# A minibinder at the surface of peptidyl-tRNA hydrolase

The target, peptidyl-tRNA hydrolase from Actinomycetes: MQIALRVEKSDPPSDIDACEAAARACVGLIVEAERRAVAPLAESDEAVVDTSWLEAVDAWRGIAIRKIVRRARGKRWDDAQTVPGFTCTQGRAEARAFVPAPVKPLPPELAKMQVEGTALPEGESTTENAMVTVRISPLVEMTSGKTAAQCAHAAQRAWEAMTPDERSRWANDGHRVRVVRDTEAAWAADAGRVSIIDAGFTELEGQHETTRANW

The starting binder, 91 residues long: SALAELAAGDPDEPISAEQADAAIEELARQYVSADEPELRARFLRVSRRQRKNIIKAAEFWRKRPDGAEEFEFAIHLVLQDLVERLRREEQ

Co-folded model of the target and the binder:
Amino acid sequence: MQIALRVEKSDPPSDIDACEAAARACVGLIVEAERRAVAPLAESDEAVVDTSWLEAVDAWRGIAIRKIVRRARGKRWDDAQTVPGFTCTQGRAEARAFVPAPVKPLPPELAKMQVEGTALPEGESTTENAMVTVRISPLVEMTSGKTAAQCAHAAQRAWEAMTPDERSRWANDGHRVRVVRDTEAAWAADAGRVSIIDAGFTELEGQHETTRANW
Amino acid sequence: SALAELAAGDPDEPISAEQADAAIEELARQYVSADEPELRARFLRVSRRQRKNIIKAAEFWRKRPDGAEEFEFAIHLVLQDLVERLRREEQ
């Protein structure tokens, strides 16, 4: 799954707002794919069931779940809005999660965006009373883009692990996510309900537990 | 819900219009109070107009792992939005 972050040079989002926006966009995409597959239940005779988004999500889940966070601004951000996806805002952060392509070349609008491999300004969550908390491990260092991808992965796994009643409550909360950087003490004290392990590309990187989710 | 029960059925048996209409009637009782008969009548008209789409959705979801349970949740969100929209239009 590709995710774009809007990063304007003069007013970049905080790292935490970017993580929260990316997480909400990812879950929002999956929920929208499900809604499209039910029926629009409109008075129009032209309304149809659209299963194509959920089929693409299911095919992506069946291979290997990877999330890549890219940055865009100006025209590149505007062009990215033409690709099927779901956009969320959190504070100054905007993120769009895109309908995953199972094995095809990346759409040109996405391919021209660079991976977010930099450090965004440090911030703290302004999200209050969110049903879901995503906790970032204090034991690993990650770029802002990788951190946002791991937070989105934690939020997706939380959604998938929820009961129907929990999913209903979180949907009514707008799929809000509070992202925190745990202290070592807080991390050690709570294993969370969901744990994300990033498999490194080389033996030198190894496998790392990157994020946990609680709700 | 009654629509999730359609998705729990035998995937080799086509869903009939009568089964879909019976499910739609049950949903009207679940989602719209008996004290709101005009809202219920509109809910039924919108839902019956979408009967073919409801059948197509149920037939898609029943093929997925845990499809009936997942359809139950997805239906709930769509039906909540429908009821809220119709209620606003009466004001």

Binder helices 3 and 4 lay across a hydrophobic patch formed by target A37, V38, L41, V49 and L54. Around it were an acidic target loop containing E43 and D45, and a target helix bearing R167 and A171. All structures and outcomes described here were computed, not measured. Each variant was compared with its parent sequence, the best design up to that point.

## Helices 3 and 4 across the hydrophobic patch

Q50A/F60R, both in helix 3, ranked far worse than the starting binder. Q50 had hydrogen-bonded to the backbone of target A42 and S44, while F60 rested against target A37, T51, L54 and E55. The variant could not be placed reliably. Losing the amide or bringing a charge onto a largely nonpolar surface could each have been responsible.

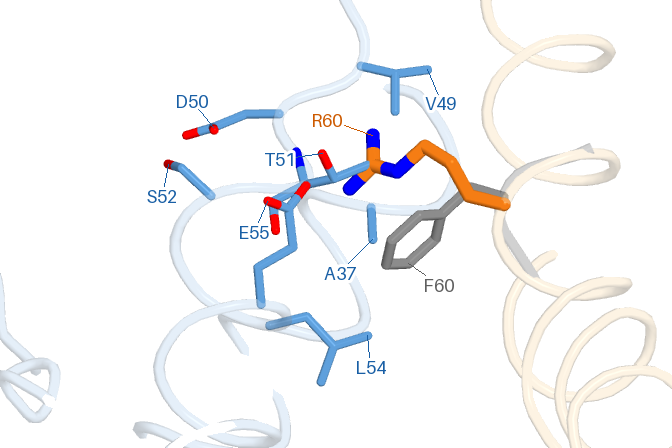
F60R laid onto the parent's pose near target A37, T51, L54 and E55, with the old side chain gray, the new one orange and target residues blue. Dashes in these pictures mark polar contacts in a single prediction; only those that persist from model to model count as bonds in the text.

In helix 4, E70W/V78L was predicted to be very harmful. E70 had formed a salt bridge with target R167, and V78 had fitted against target R35, V38 and L41. Tryptophan cannot keep that bridge and leucine needs more room, but without a dependable pose the cause remained open.

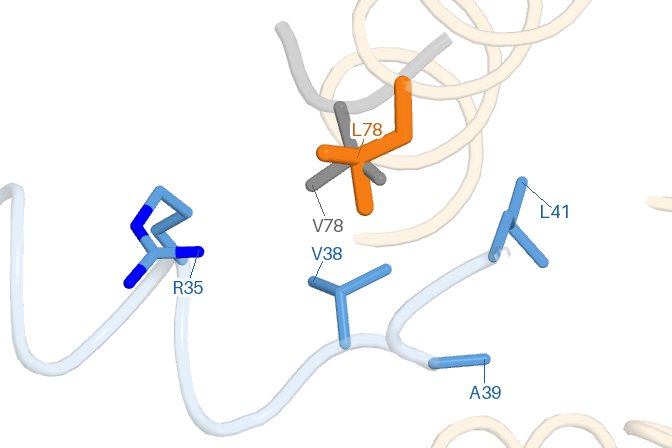
V78L beside target R35, V38 and L41.

The single change A57W ranked far worse. This helix 3 alanine had sat against target V38 and V49. No convincing complex emerged, plausibly because an indole ring could not fit where a methyl group had been.

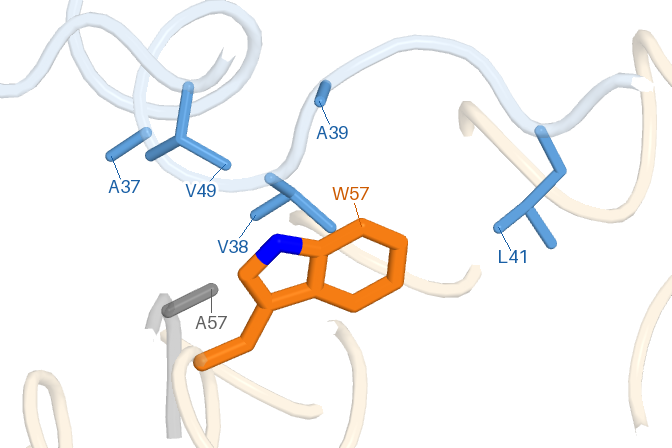
A57W with target V38, L41 and V49.

E69G/F73Y also ranked far below the parent sequence. In helix 4, E69 had only grazed target P164, whereas F73 lay against target W159, R167 and S168. The variant's placement was uncertain. Glycine may have loosened the helix, or the added hydroxyl may have lacked a partner.

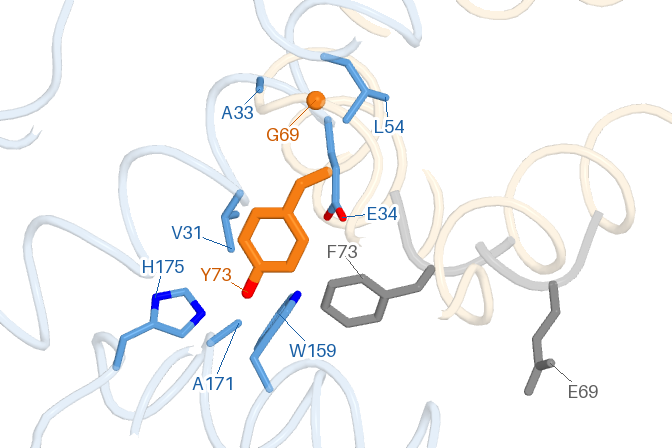
F73Y and E69G laid onto the parent's pose, with target E34, W159 and A171.

For W61Y/V78W, the predicted effect was very harmful. W61, in helix 3, had covered target E34, A37, V38 and L54 and hydrogen-bonded to the backbone of target A37. The variant had no reliable pose. It shrank one central side chain and greatly enlarged another, and either could have spoiled the fit around target V38.

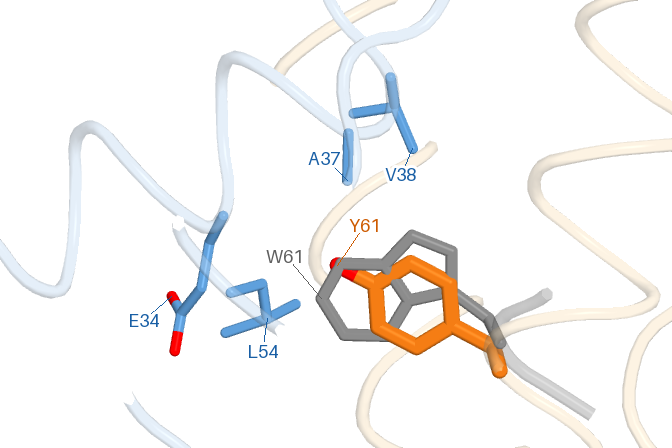
W61Y among target E34, A37, V38 and L54.

## Around target L41 and the adjoining loop

Q50N/I75M ranked better and became the parent sequence. The shorter amide at position 50 still touched target L41, but its hydrogen bonds moved from the backbone of target A42 and S44 to that of L41 and A42. In helix 4, M75 settled against target V38 and A39, where isoleucine had only brushed V38. Binder N53 lost its hydrogen bond to target V49. Neither change could be credited alone.

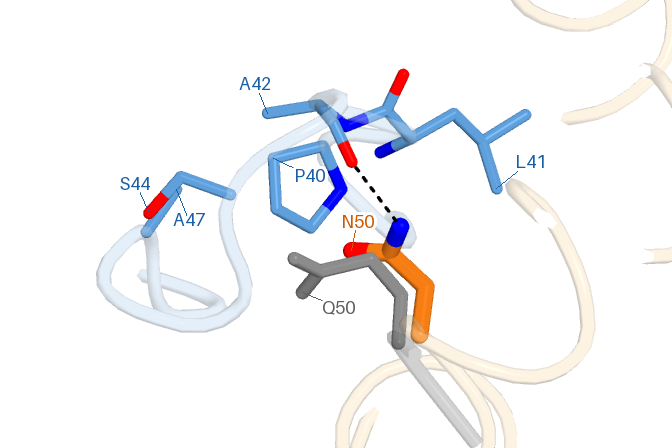
Q50N near target L41, A42 and S44.

K56F/L79K was predicted to be very harmful. K56, in helix 3, had touched target V49 and hydrogen-bonded to its backbone, while L79, in helix 4, had leaned on target L41. No trustworthy arrangement was found. Burying a lysine beside that leucine would probably be costly, though phenylalanine also gave up a hydrogen-bond donor.

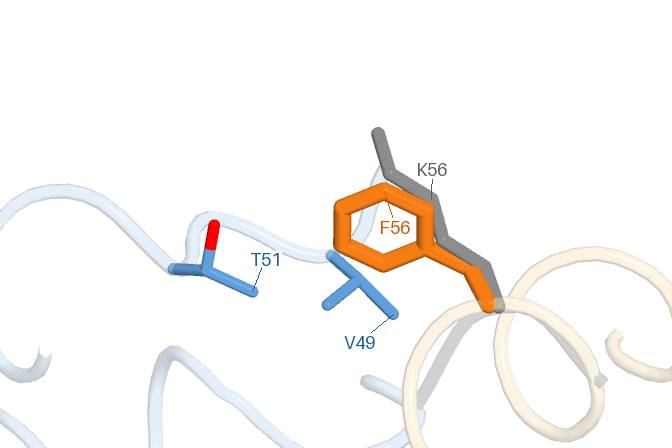
K56F laid onto the parent's pose beside target V49 and T51.

On its own, F60Q ranked far worse. The ring had spanned target A37, T51, L54 and E55, whereas glutamine reached only T51. This suggested that the surface needed a broad nonpolar face, which a flexible amide could not supply.

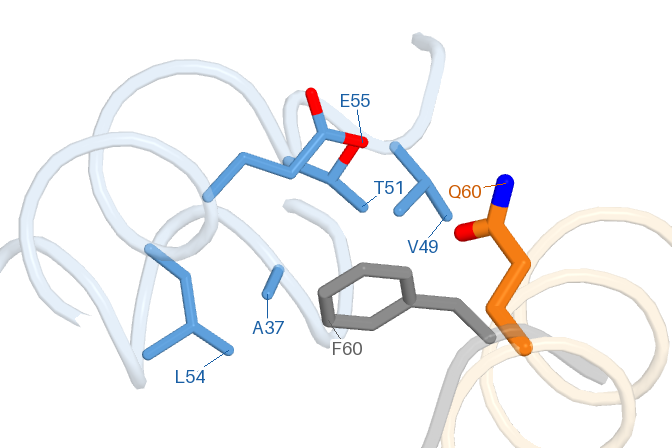
F60Q with target A37, T51, L54 and E55.

The helix 3 pair S47Q/N53A was predicted to be helpful and was carried forward. S47 had made no lasting contact, and Q47 just reached target L41. N53 had lain against target A39, P40 and V49 and hydrogen-bonded to the backbone of target A47, whereas alanine made only glancing contacts. Binder N50 also lost its bond to target A42. These sparser contacts did not explain the gain.

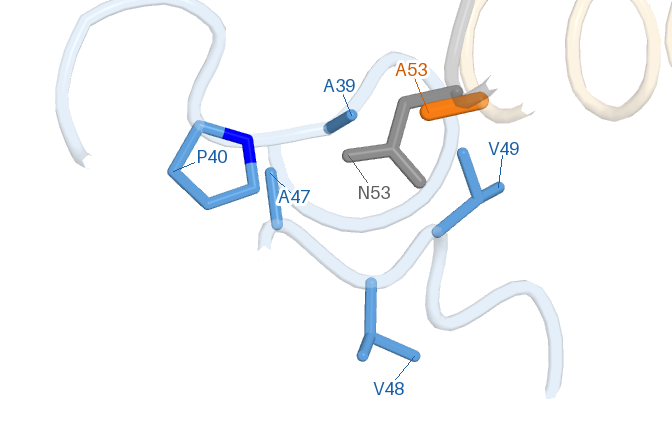
N53A beside target A39, P40, A47 and V49.

M75G ranked better and joined the parent sequence. Methionine had pressed on target V38, while glycine only skimmed target V38 and L41. Elsewhere, binder L3 reached target L41, and binder Q47 and N50 gained hydrogen bonds to the backbone of target L41 and P40, respectively. Binder N50, K56 and F73 each lost some packing. Removing the side chain may have let the surrounding surfaces settle together more favorably, despite glycine's usual cost in a helix.

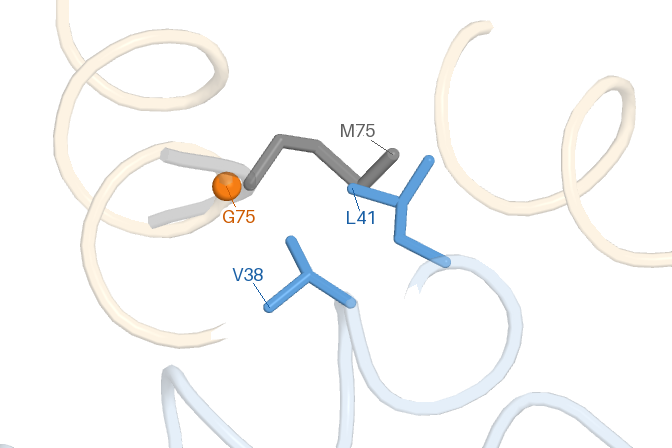
M75G with target V38 and L41.

R85N, late in helix 4, ranked worse. Arginine had hydrogen-bonded to the backbone of target A42, but asparagine made no persistent contact, probably because it was too short. Binder K56 regained its packing against target V49, which evidently did not compensate.

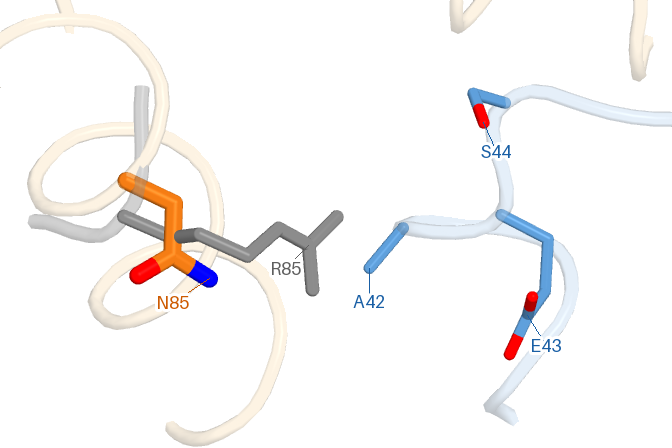
R85N near target A42, E43 and S44.

## The target helices bearing E34 and L54

K56F/A57L was predicted to be very harmful. K56 had lightly touched target V49, and A57 had nestled against it. In the variant the binder shifted, with F56 on target T51, L54 and E55, and L57 on target A37. New contacts formed along the acidic loop, but binder L3 lost its packing on target L41 and binder Q47 its hydrogen bond there. As with A57W, bulk at position 57 may have disturbed the fit, although K56F could have contributed.

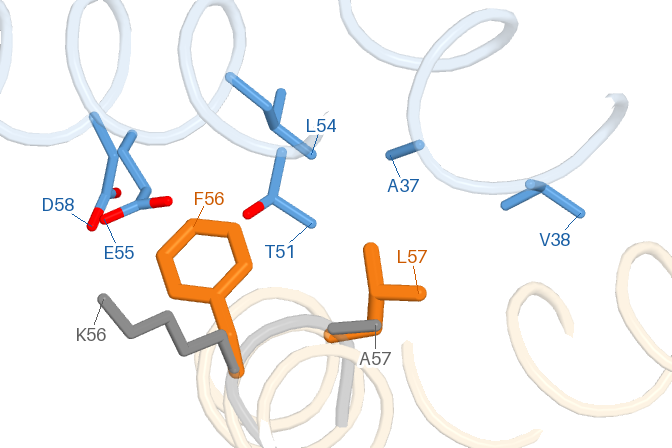
K56F and A57L near target A37, T51, L54 and E55, with the old binder laid onto the new pose.

R64Q/E70R ranked far worse. From the loop between helices 3 and 4, R64 had lain against target L54 and formed a salt bridge with target D58, and glutamine did neither. R70 paired with target E34 and D58, replacing the bridge from E70 to target R167. These attractive-looking pairs apparently did not make up for what was lost, though the two changes could not be separated.

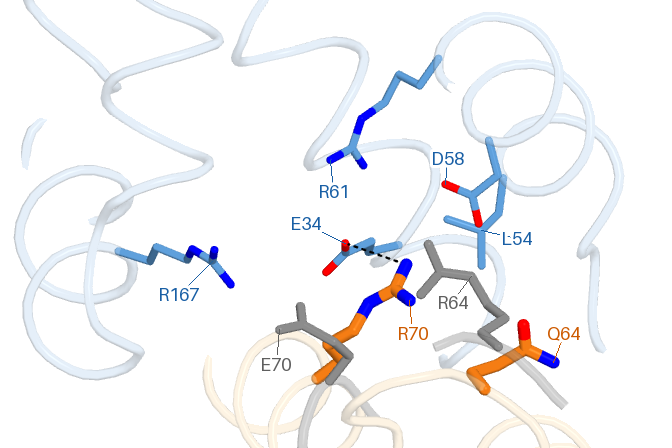
E70R and R64Q with target E34, L54, D58 and R167.

A22R/W61A fell far below the parent sequence in rank. Position 22, in helix 2, had no stable contact before or after. Alanine at 61 gave up the packing against target E34, A37, V38 and L54, along with the backbone hydrogen bond. Losing the indole was the likelier cause, though it was not tested alone.

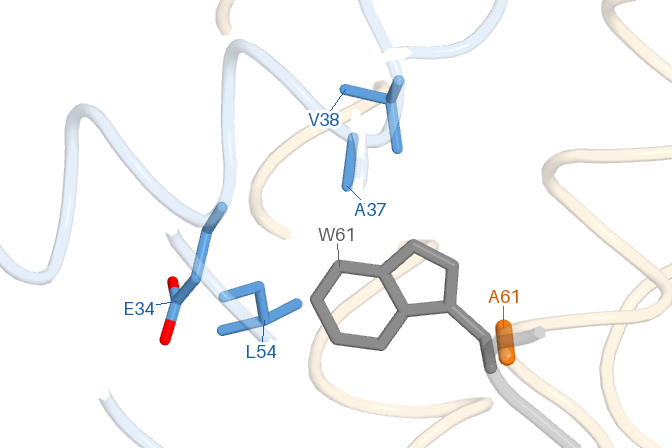
W61A among target E34, A37, V38 and L54.

A74I, in helix 4, was predicted to be very harmful. Alanine had touched target V38, and isoleucine added target E34, while binder V46 lost contact with target A42. The contacts hardly explained so large a drop, but a branched side chain may have crowded the closely facing helices.

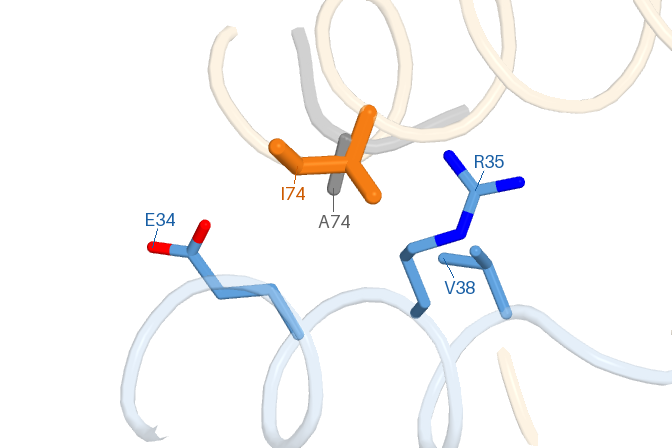
A74I beside target E34, R35 and V38.

Q47Y/F60Q ranked far worse. Q47 had touched target L41 and hydrogen-bonded to its backbone, and F60 had covered target T51, L54 and E55. The variant yielded no credible pose. Since F60Q had already been very harmful alone, little could be concluded about the tyrosine.

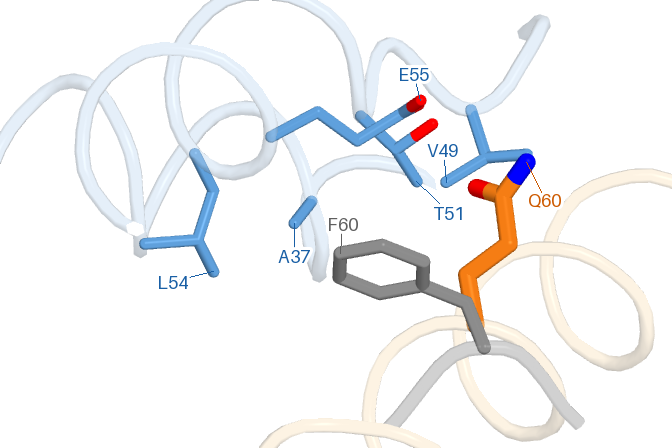
F60Q laid onto the parent's pose near target T51, L54 and E55.

## The interface as a whole

The best design carried S47Q/Q50N/N53A/I75G. It ranked far better than the starting binder, and its interface was predicted with confidence.

Its sequence: SALAELAAGDPDEPISAEQADAAIEELARQYVSADEPELRARFLRVQRRNRKAIIKAAEFWRKRPDGAEEFEFAGHLVLQDLVERLRREEQ

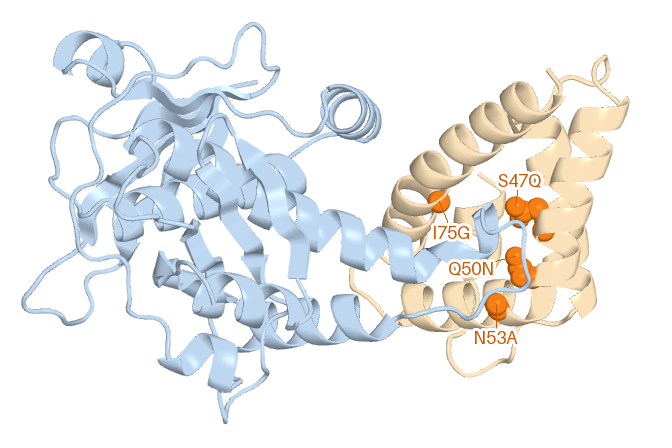
The final complex, with the target pale blue, the binder pale orange and side chains that differ from the start as orange spheres.

The predictions favored large aromatic side chains at binder positions 60 and 61, spread over target A37, V38, T51 and L54, with the clearest evidence for F60. Nonpolar binder I54, F71, V78 and L79 completed the cover over target V38 and L41, although their individual roles were not isolated. Small residues were preferred nearby, namely alanine at binder positions 57 and 74 and glycine at 75.

At the rim, the favored design used binder Q47 and N50, alongside a small A53, to hydrogen-bond to the target backbone around P40 and L41. It also kept a long donor at binder R85, and the salt bridges from binder R64 and E70 to target D58 and R167. The predictions argued against adding bulk at 57 or 74, replacing the ring at 60 with a polar side chain, or shortening R85. Less directly, they disfavored shrinking W61, enlarging V78, putting a charge at 79 or rearranging the charges at 64 and 70.